Side-chain changes in a nanobody against a Ner DNA-binding domain

The target is a Ner winged helix-turn-helix DNA-binding domain-containing protein from Gammaproteobacteria.

Target sequence: MNYESIHTALKSNDLNWCVAATAIGCSPALVMNVCARRTTSRKVANGLSALTGLSVSELFPDQPQYTEHGPSEARASKVEKARLLLSKSA

Starting nanobody (VHH), numbered sequentially along the chain: QVQLQESGGGLVQAGGSLRLSCAASGIAFSDVWMAWYRQTPGKQRERIAIILAADFTNYVDSVKGRFTISRDDAKNTMYLQMNSLIPEDTAVYYCNLIDVTDDSEENFWGRGTQVTVSS

Structure prediction before any mutation:
């Protein structure tokens, strides 16, 4: 879907850019830039899916990486969190 | 490790109510989304309710007005209040926690709890 179609889908759910961004937990500028394809964010893409009821592949068919999950990325995130907790304990 | 423990499932008559609970440990609630899914035999898991940042909630049409998702961050617990239950609500219900602190979006799942609604 293009930027204007995503905006229309948000309006159909009684949302605007600011309310959508609050629900996702990011800036309105980030939401708008992801919809305009100026940047990428899995958090924003999946948040828009949750808010509109449309799948990520319907919203962003041009961004197949949003539906891919790498085990190495998940493991790296868990390791980074563990390191932060240990450093705070010292 | 992240652990999710569901409770509150069981057998209930049509028109009755149940409250599901999901206790989470091993994760801070500061940057997570939480959801309830359900699954009937031979079908894919369906997300029926989600709670996002700032307690923003969304539901599928089949449960709107009957089910309410909530969370208590002091207790690290999510709830699903299910009212006006119908036999079609019979399913295994799964707690889902989504860590959104990095862009990889990590999912954690409970073991599931059976809800059976008799006519």
């Amino acid at each position: 879907m293009n930027y204007e179609s995503i905006h229309t889908a948000l309006k159909s759910n009684d949302l605007n850019w600011c309310v959508a961004a609050t629900a996702i937990g990011c800036s309105p500028a980030l939401v708008m830039n992801v919809c305009a394809r100026r940047t990428t964010s899995r958090k924003v893409a999946n948040g828009l899916s949750a808010l509109t009821g449309l799948s990520v592949s319907e919203l962003f068919p041009d961004q197949p990486q949003y539906t891919e999950h790498g085990p190495s990325e998940a493991r790296a995130s868990k390791v980074e969190k563990a390191r932060l907790l240990l450093s705070k304990s010292a | 490790q992240v652990q999710l423990q569901e409770s509150g499932g069981g057998l209930v008559q049509a028109g009755g109510s149940l409250r599901l609970s999901c206790a989470a440990s091993g994760i801070a609630f500061s940057d997570v989304w939480m959801a309830w899914y359900r699954q009937t035999p031979g079908k894919q898991r369906e997300r029926i309710a989600i709670i996002l940042a700032a307690d923003f909630t969304n539901y599928v049409d089949s449960v709107k007005g009957r089910f309410t998702i909530s969370r208590d961050d002091a207790k690290n617990t999510m709830y699903l209040q299910m009212n006006s239950l119908i036999p079609e609500d019979t399913a295994v219900y799964y707690c889902n926690l989504i860590d959104v602190t990095d862009d990889s979006e990590e999912n954690f799942w409970g073991r599931g709890t059976q809800v059976t609604v008799s006519s």

All structures and binding outcomes here are computational predictions, and none has been measured.

The first trial changes the binder's Phe56 to Trp, Asp99 to Ser and Phe108 to Gly. The predicted effect is negative. In the starting design, which is our baseline, Phe56 in CDR2 rests against the target's Leu15, Val19, Ala23 and Leu51, while the other two residues, in CDR3, make no consistent contact. The variant cannot be placed reliably on the target. Tryptophan may be too large for that hydrophobic patch, but the CDR3 changes could also matter.

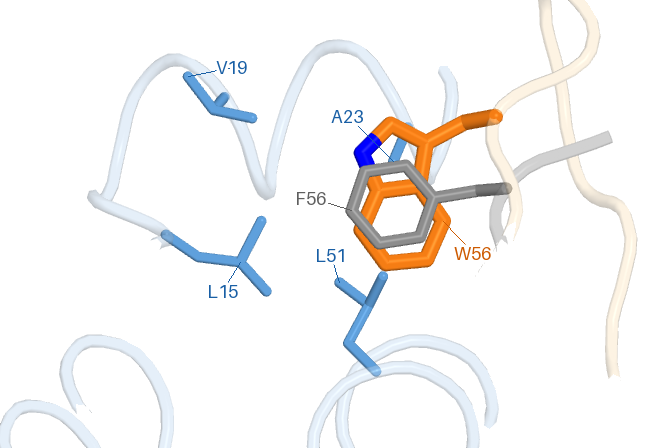
Phe56 to Trp beside target Leu15, Val19, Ala23 and Leu51, with the old side chain gray, the new one orange and target residues blue. Each close-up shows one of several predicted models, with close polar atoms joined by dashes; a bond that most other predictions lack is treated as absent in the text.

The second trial changes Trp33 to Phe, Leu52 to Thr and Thr101 to Ser. By the model, this variant is much less likely to bind. Trp33 in CDR1 covers the target's Ile24, Lys43, Asn46 and Gly47, and Leu52 in CDR2 touches its Ala23, Ala50 and Leu51. Thr101 in CDR3 has no regular partner. No dependable pose emerges, perhaps because a smaller ring and a short polar side chain together remove too much nonpolar surface.

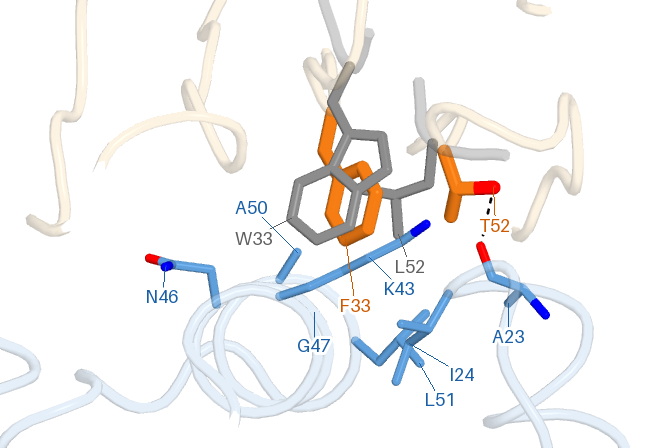
Trp33 to Phe and Leu52 to Thr, with target Ala23, Ile24, Lys43, Asn46, Gly47, Ala50 and Leu51.

The third trial changes only Ile50 to Val, and the predicted effect is negative. The binder's Ile50, in CDR2, sits against the target's Ala50. With valine, the position of the nanobody becomes uncertain. Alanine offers very little side chain, so its partner probably has to supply the reach, and valine is one carbon shorter.

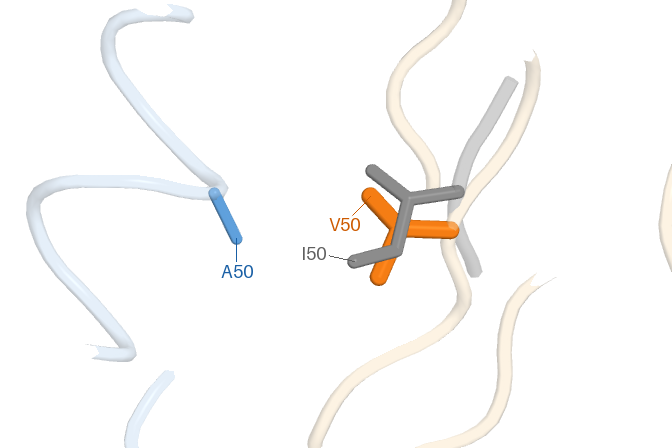
Ile50 to Val next to the target's Ala50.

In the fourth trial, Asp103 to Trp makes the nanobody less likely to bind, by the model. This CDR3 aspartate hydrogen bonds to the target's Ser41 and to the backbone of Arg42 and Lys43. A small carboxylate suits such a cluster of hydrogen-bond donors, and an indole ring cannot accept those bonds in the same way. That may be why the variant finds no settled pose.

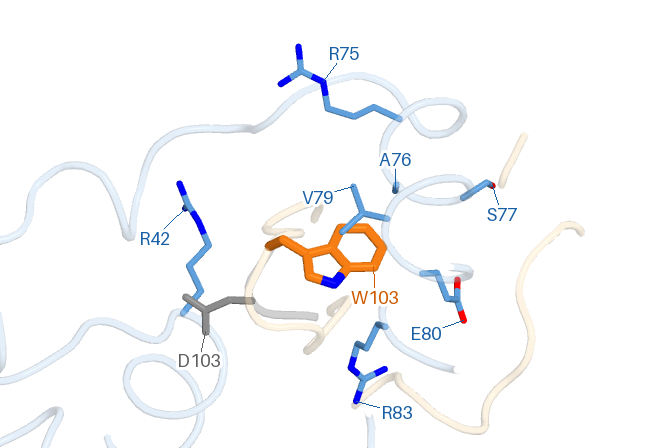
Asp103 to Trp, with target Arg42, Arg75, Ala76, Ser77, Val79, Glu80 and Arg83.

The fifth trial combines Leu52 to Phe, Asp102 to Leu and Phe108 to Glu. The predicted effect is strongly negative. Of the three, only Leu52 is in steady contact, with the target's Ala23, Ala50 and Leu51, and the variant has no trustworthy pose. A rigid ring may fit poorly there, or the two charge changes may disturb CDR3.

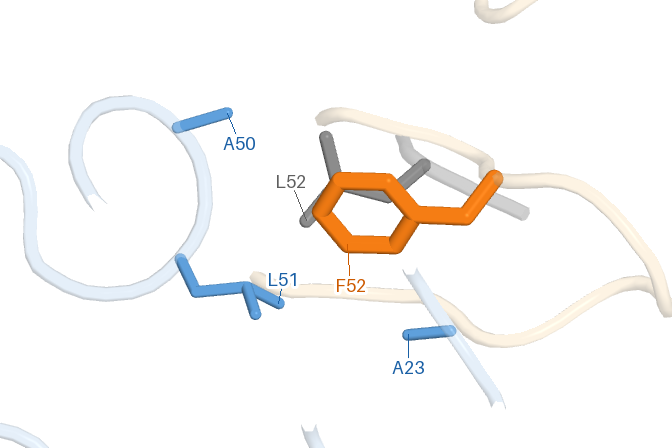
Leu52 to Phe near target Ala23, Ala50 and Leu51.

The sixth trial changes Ile50 to Leu, which the model finds much less likely to bind. Again the contact at stake is with the target's Ala50, and again the binding geometry is left unresolved. Leucine has the same size as isoleucine but branches farther from the backbone. Taken with the valine result, this suggests that the site needs both the length and the branching of isoleucine.

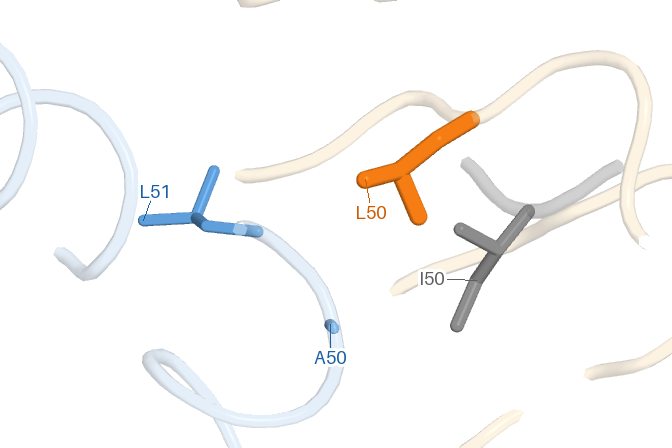
Ile50 to Leu beside the target's Ala50 and Leu51.

The seventh trial changes Asp99 to Phe. The predicted effect is positive. Neither side chain touches the target consistently, but the pose shifts and CDR3 rearranges its contacts. The binder's Val100 now meets Arg42, and Thr101 forms a backbone-to-backbone hydrogen bond with Lys43. Asp102 takes over the bond to Ser41 from Asp103, which also loses its bond to the Arg42 backbone. The benefit seems indirect, perhaps through the shape of the loop. This variant becomes the baseline.

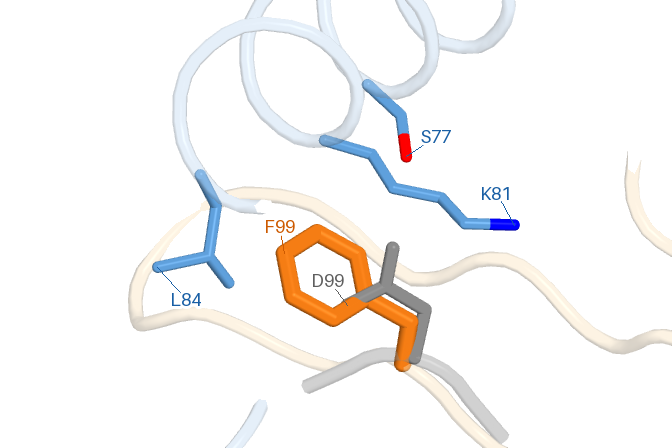
Asp99 to Phe, with target Ser77, Lys81 and Leu84.

For the eighth trial, Glu105 to Ser, the predicted effect is negative. In the new baseline this CDR3 glutamate forms a salt bridge with the target's Arg42 and a hydrogen bond with Asn46. Serine only grazes those residues and His69. It is short and uncharged, so it probably cannot bridge the same gap.

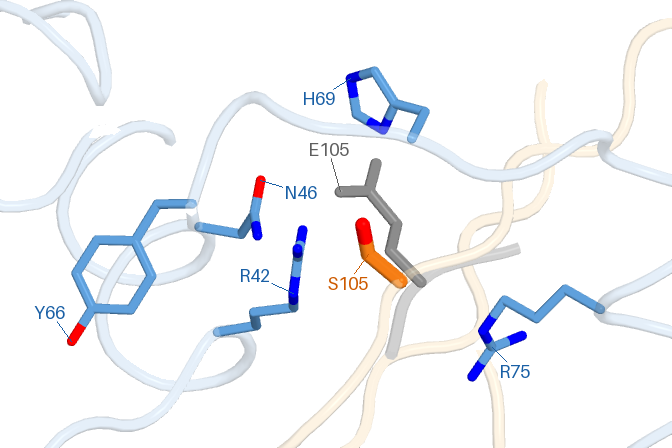
Glu105 to Ser among target Arg42, Asn46, Tyr66, His69 and Arg75.

The ninth trial changes Leu52 to Ile, Asp102 to Gln and Glu105 to Trp. The result is far less likely to bind, by the model, and cannot be positioned with confidence. Asp102 had bonded to the target's Ser41 and Glu105 to Arg42 and Asn46, so the variant removes two carboxylates from beside a basic stretch. It also reshapes the side chain facing the target's Ala23, Ala50 and Leu51. Any of these could contribute.

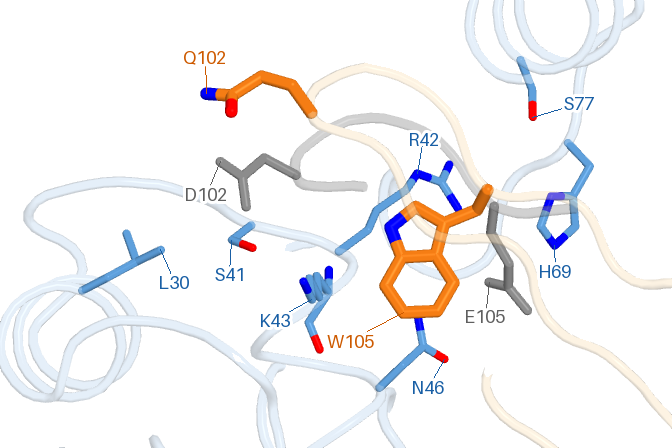
Glu105 to Trp and Asp102 to Gln, laid onto the earlier design's pose, near target Ser41, Arg42, Lys43 and Asn46.

The tenth trial changes Ala53 to Tyr, Ala54 to Gly and Thr101 to Pro, with a negative predicted effect. In CDR2, Tyr53 keeps the backbone bond to the target's Ala23 and adds packing on Ala23, Ile24 and Gly25, while Gly54 loses a faint contact with Thr22. Proline, which has no backbone NH, loses the bond Thr101 made with Lys43. The pose shifts, and Asp102 lets go of Ser41 as Asp103 returns to that area. The added CDR2 packing apparently does not make up for the losses.

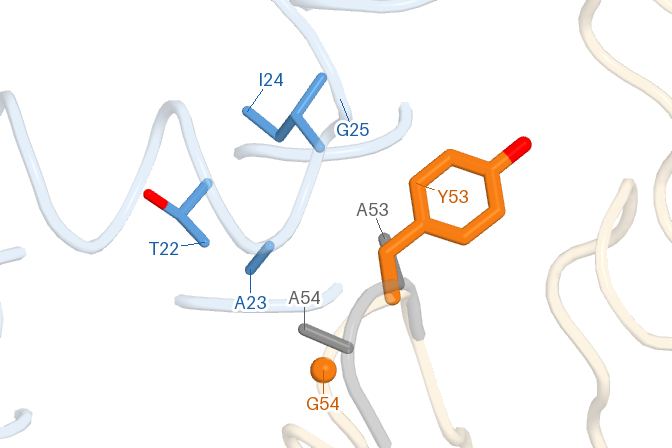
Ala53 to Tyr and Ala54 to Gly beside target Thr22, Ala23, Ile24 and Gly25.

The eleventh trial changes Asp102 to Thr, Glu106 to Asp and Phe108 to Leu, all in CDR3. The predicted effect is large and negative. Thr102 trades the bonds with the target's Ser41 and Arg42 for a backbone bond to Asn46. Asp106 bonds to His69, and position 108 still has no steady partner. In the shifted pose, Arg42 also loses its packing with Val100 and its salt bridge with Glu105. The weakened hold around Arg42 is a plausible cause.

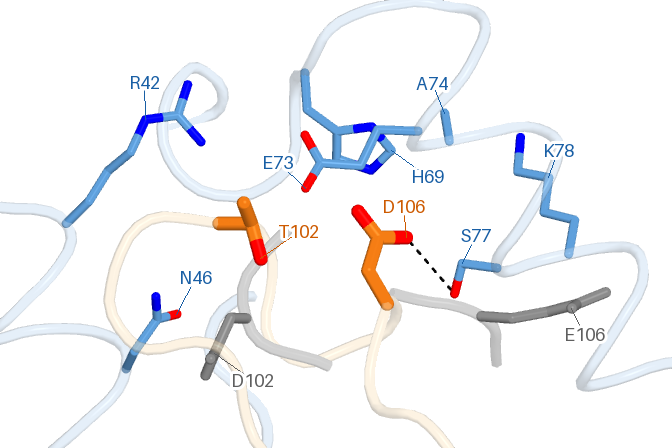
Asp102 to Thr and Glu106 to Asp, with target Arg42, Asn46, His69, Ser77 and Lys78.

The twelfth trial changes Leu52 to Trp, Asn58 to Leu and Val100 to Ala. By the model, binding is much less likely, and no clear pose appears. Leucine cannot make the side-chain hydrogen bond that Asn58, in CDR2, offers the backbone of the target's Ala50. Alanine has less surface than Val100 to lay against Arg42 and Lys43, and tryptophan may crowd the space Leu52 filled. The trial cannot separate these explanations.

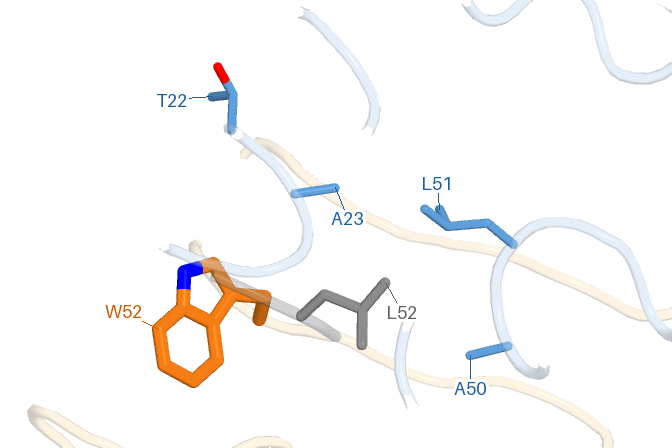
Leu52 to Trp, laid onto the earlier design's pose, near target Thr22, Ala23, Ala50 and Leu51.

The thirteenth trial changes Glu106 to Leu, and the predicted effect is about neutral. The glutamate only brushes the target's Ser77, Lys78 and Lys81, and the leucine only brushes Val79. One marginal contact replaces another, and the baseline keeps its glutamate.

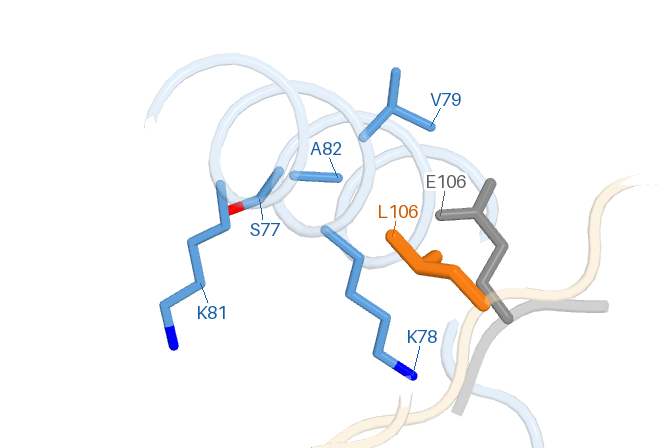
Glu106 to Leu beside target Ser77, Lys78, Val79, Lys81 and Ala82.

In the fourteenth trial, Ser30 to Ala leaves the nanobody about as likely to bind, by the model. Neither residue at this CDR1 position holds a contact with the target, so losing the hydroxyl seems to cost little. The change is not kept.

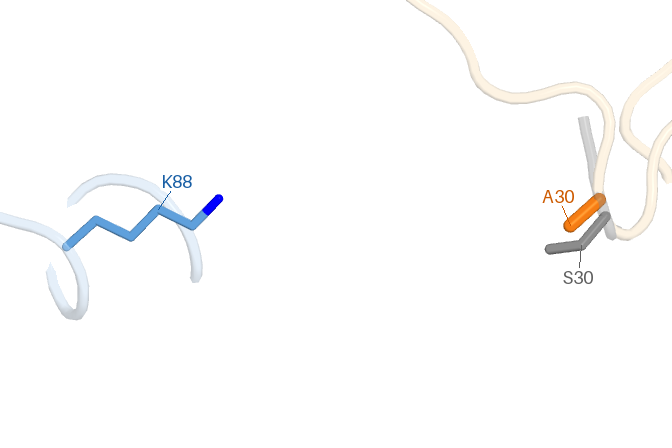
Ser30 to Ala, with the target's Lys88.

The fifteenth trial changes Ala54 to Thr, Ser104 to Ile and Glu106 to Leu. The predicted effect is positive. Where alanine only skimmed the target's Thr22, Thr54 packs against Ala23 and hydrogen bonds to its backbone. Ser104 had scarcely reached Arg42, but Ile104 lies against Lys78, whose long carbon chain can serve as a nonpolar surface. Leu106 settles on Val79 and Ala82 in the target's C-terminal helix.

The pose shifts too. In CDR1, Ile27 meets the target's Leu86, and Ala28 makes a backbone bond with Leu86 and touches Ser89. Meanwhile Trp33 leaves Ile24, and Leu52 leaves Ala23 and Leu51. Since Leu106 alone was neutral, the gain appears to need at least one of its companions. All three changes join Phe99 in the baseline.

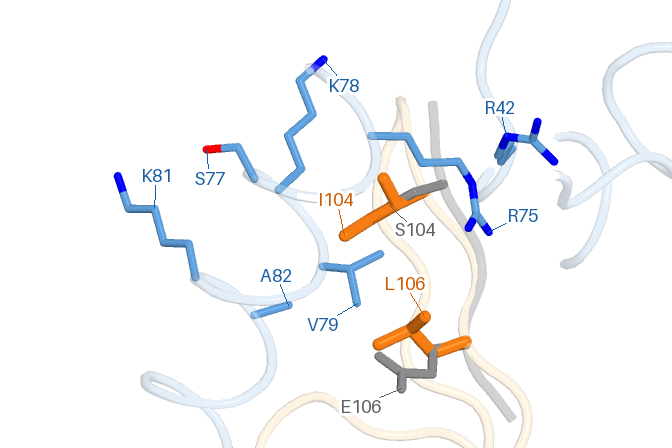
Glu106 to Leu and Ser104 to Ile, with target Arg42, Lys78, Val79 and Ala82.

The sixteenth trial changes Gly26 to Phe, Thr101 to Ser and Asp102 to Glu, giving a design the model finds less likely to bind. Phe26, in CDR1, makes only glancing contact with the target's Leu86 and Ser87. Ser101 loses the backbone bond with Lys43, although Glu102 keeps the bond to Ser41 and reaches the backbone of Arg42 and Lys43. Elsewhere, Trp33 comes off Lys43, Ala28 comes off Ser89, and the framework's Arg47 loses a hydrogen bond to Ser49. With new packing also appearing, the contacts give no clear explanation.

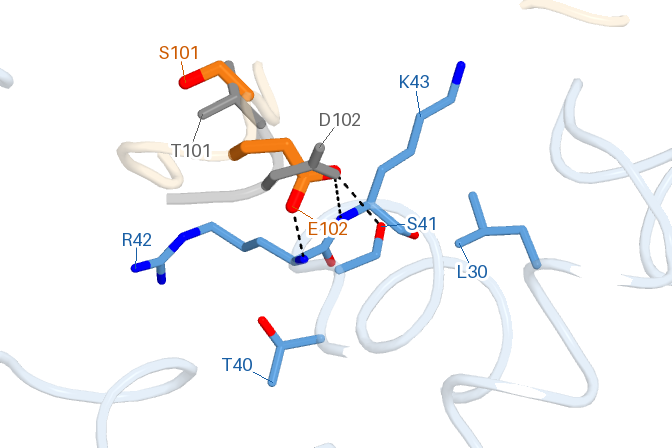
Asp102 to Glu and Thr101 to Ser near target Ser41, Arg42 and Lys43.

The seventeenth trial changes Thr101 to Glu, Asp103 to Trp and Leu106 to Tyr. The predicted effect is strongly negative, and the variant has no reliable pose. Thr101 and Asp103 had bonded through their backbones to the target's Lys43 and Arg42, and Leu106 had fitted against Val79 and Ala82. Backbone bonds depend on loop shape, which a new charge and two bulky rings could upset.

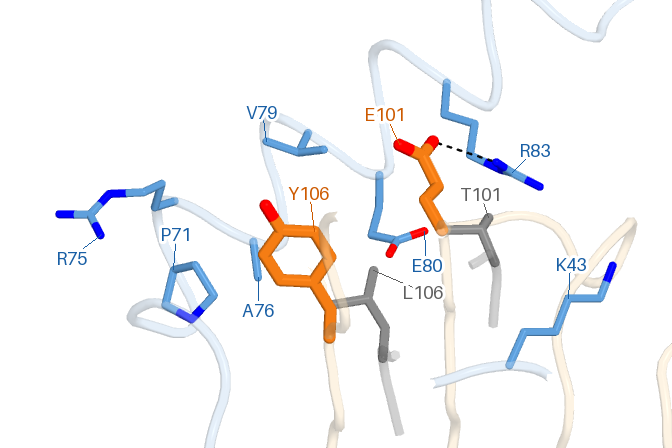
Leu106 to Tyr and Thr101 to Glu, with target Lys43, Arg75, Val79, Glu80 and Arg83.

The eighteenth trial changes Ala28 to His, Thr54 to Gln and Asp102 to Trp. This variant is less likely to bind, by the model. His28 keeps the backbone bond to the target's Leu86 and touches Ala90 instead of Ser89. Gln54 loses the hold on Ala23, and Trp102 keeps the backbone bond with Arg42 but gives up Ser41. The binder's Arg47 also stops bonding to Ser49. Some packing returns at Trp33, Arg47 and Leu52, but it seems not to replace the lost hydrogen bonds.

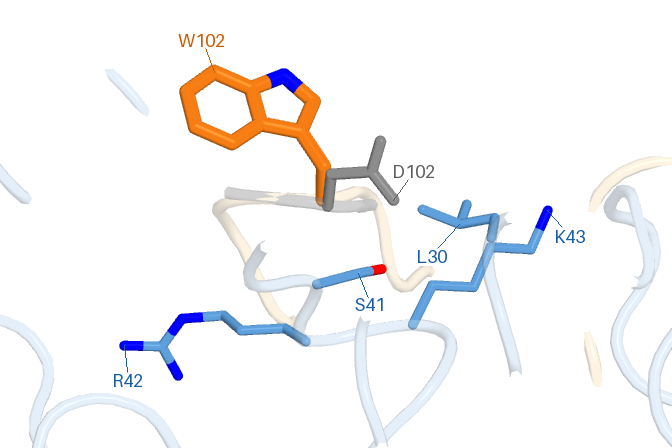
Asp102 to Trp beside target Leu30, Ser41, Arg42 and Lys43.

The nineteenth trial changes Thr54 to Gly, Ile104 to Ser and Glu105 to Ser, and the predicted effect is strongly negative. The original side chains engage the target's Ala23, Lys78 and Asn46, respectively. Each replacement is smaller, and the nanobody no longer takes a definite position, plausibly because it loses support in several places at once.

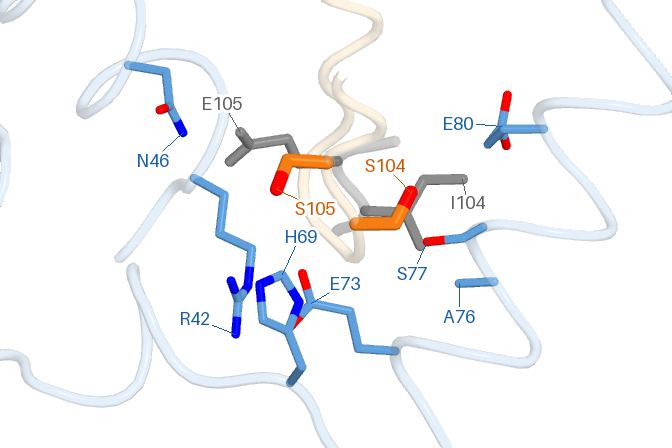
Ile104 to Ser and Glu105 to Ser, with target Arg42, Asn46, His69 and Ser77.

The best design overall comes from the fifteenth trial and carries Ala54 to Thr, Asp99 to Phe, Ser104 to Ile and Glu106 to Leu. By the model it is far more likely to bind than the starting nanobody, though confidence in its interface is only moderate. In this complex Phe99 has direct partners, the target's Ala82 and Leu86.

Final sequence: QVQLQESGGGLVQAGGSLRLSCAASGIAFSDVWMAWYRQTPGKQRERIAIILATDFTNYVDSVKGRFTISRDDAKNTMYLQMNSLIPEDTAVYYCNLIFVTDDIELNFWGRGTQVTVSS

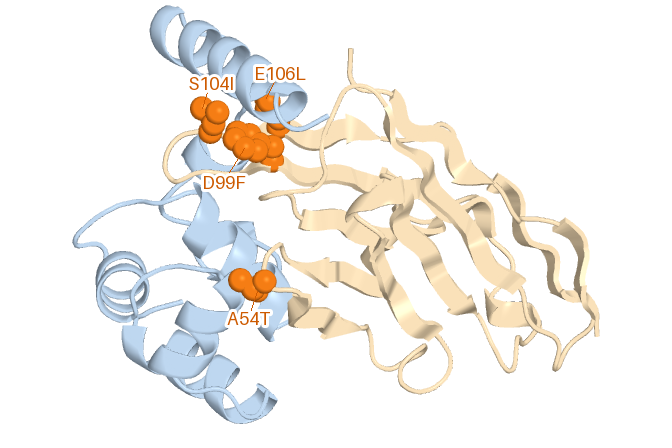
The whole final complex, with the target pale blue, the binder pale orange and the side chains that differ from the start as orange spheres.

Against the target's Ala23, Ala50 and Leu51, the predictions favor closely fitted nonpolar side chains, with Ile at binder position 50 and Phe at 56. Beside them, Thr54, Asn58 and Arg47 supply hydrogen bonds, largely to the target's backbone, and Trp33 covers Lys43, Asn46 and Gly47. Leu52 seems worth keeping, although it was only ever replaced alongside other changes.

Around the target's Ser41, Arg42, Lys43 and Asn46, the predictions favor a CDR3 that keeps Val100 for packing, Thr101 for its backbone bond, and acidic residues at 102, 103 and 105. Along the helix from Lys78 to Leu86, they favor hydrophobic residues: Ile27, Phe99, Ile104 and Leu106, with the backbone of Ala28 bonding to Leu86.

The clearest things to avoid, each predicted to hurt on its own, are Val or Leu at 50, Trp at 103 and Ser at 105. Combinations that replace Asp102 or Thr101, or that trade well-placed side chains for bulky rings or much smaller residues, are also disfavored.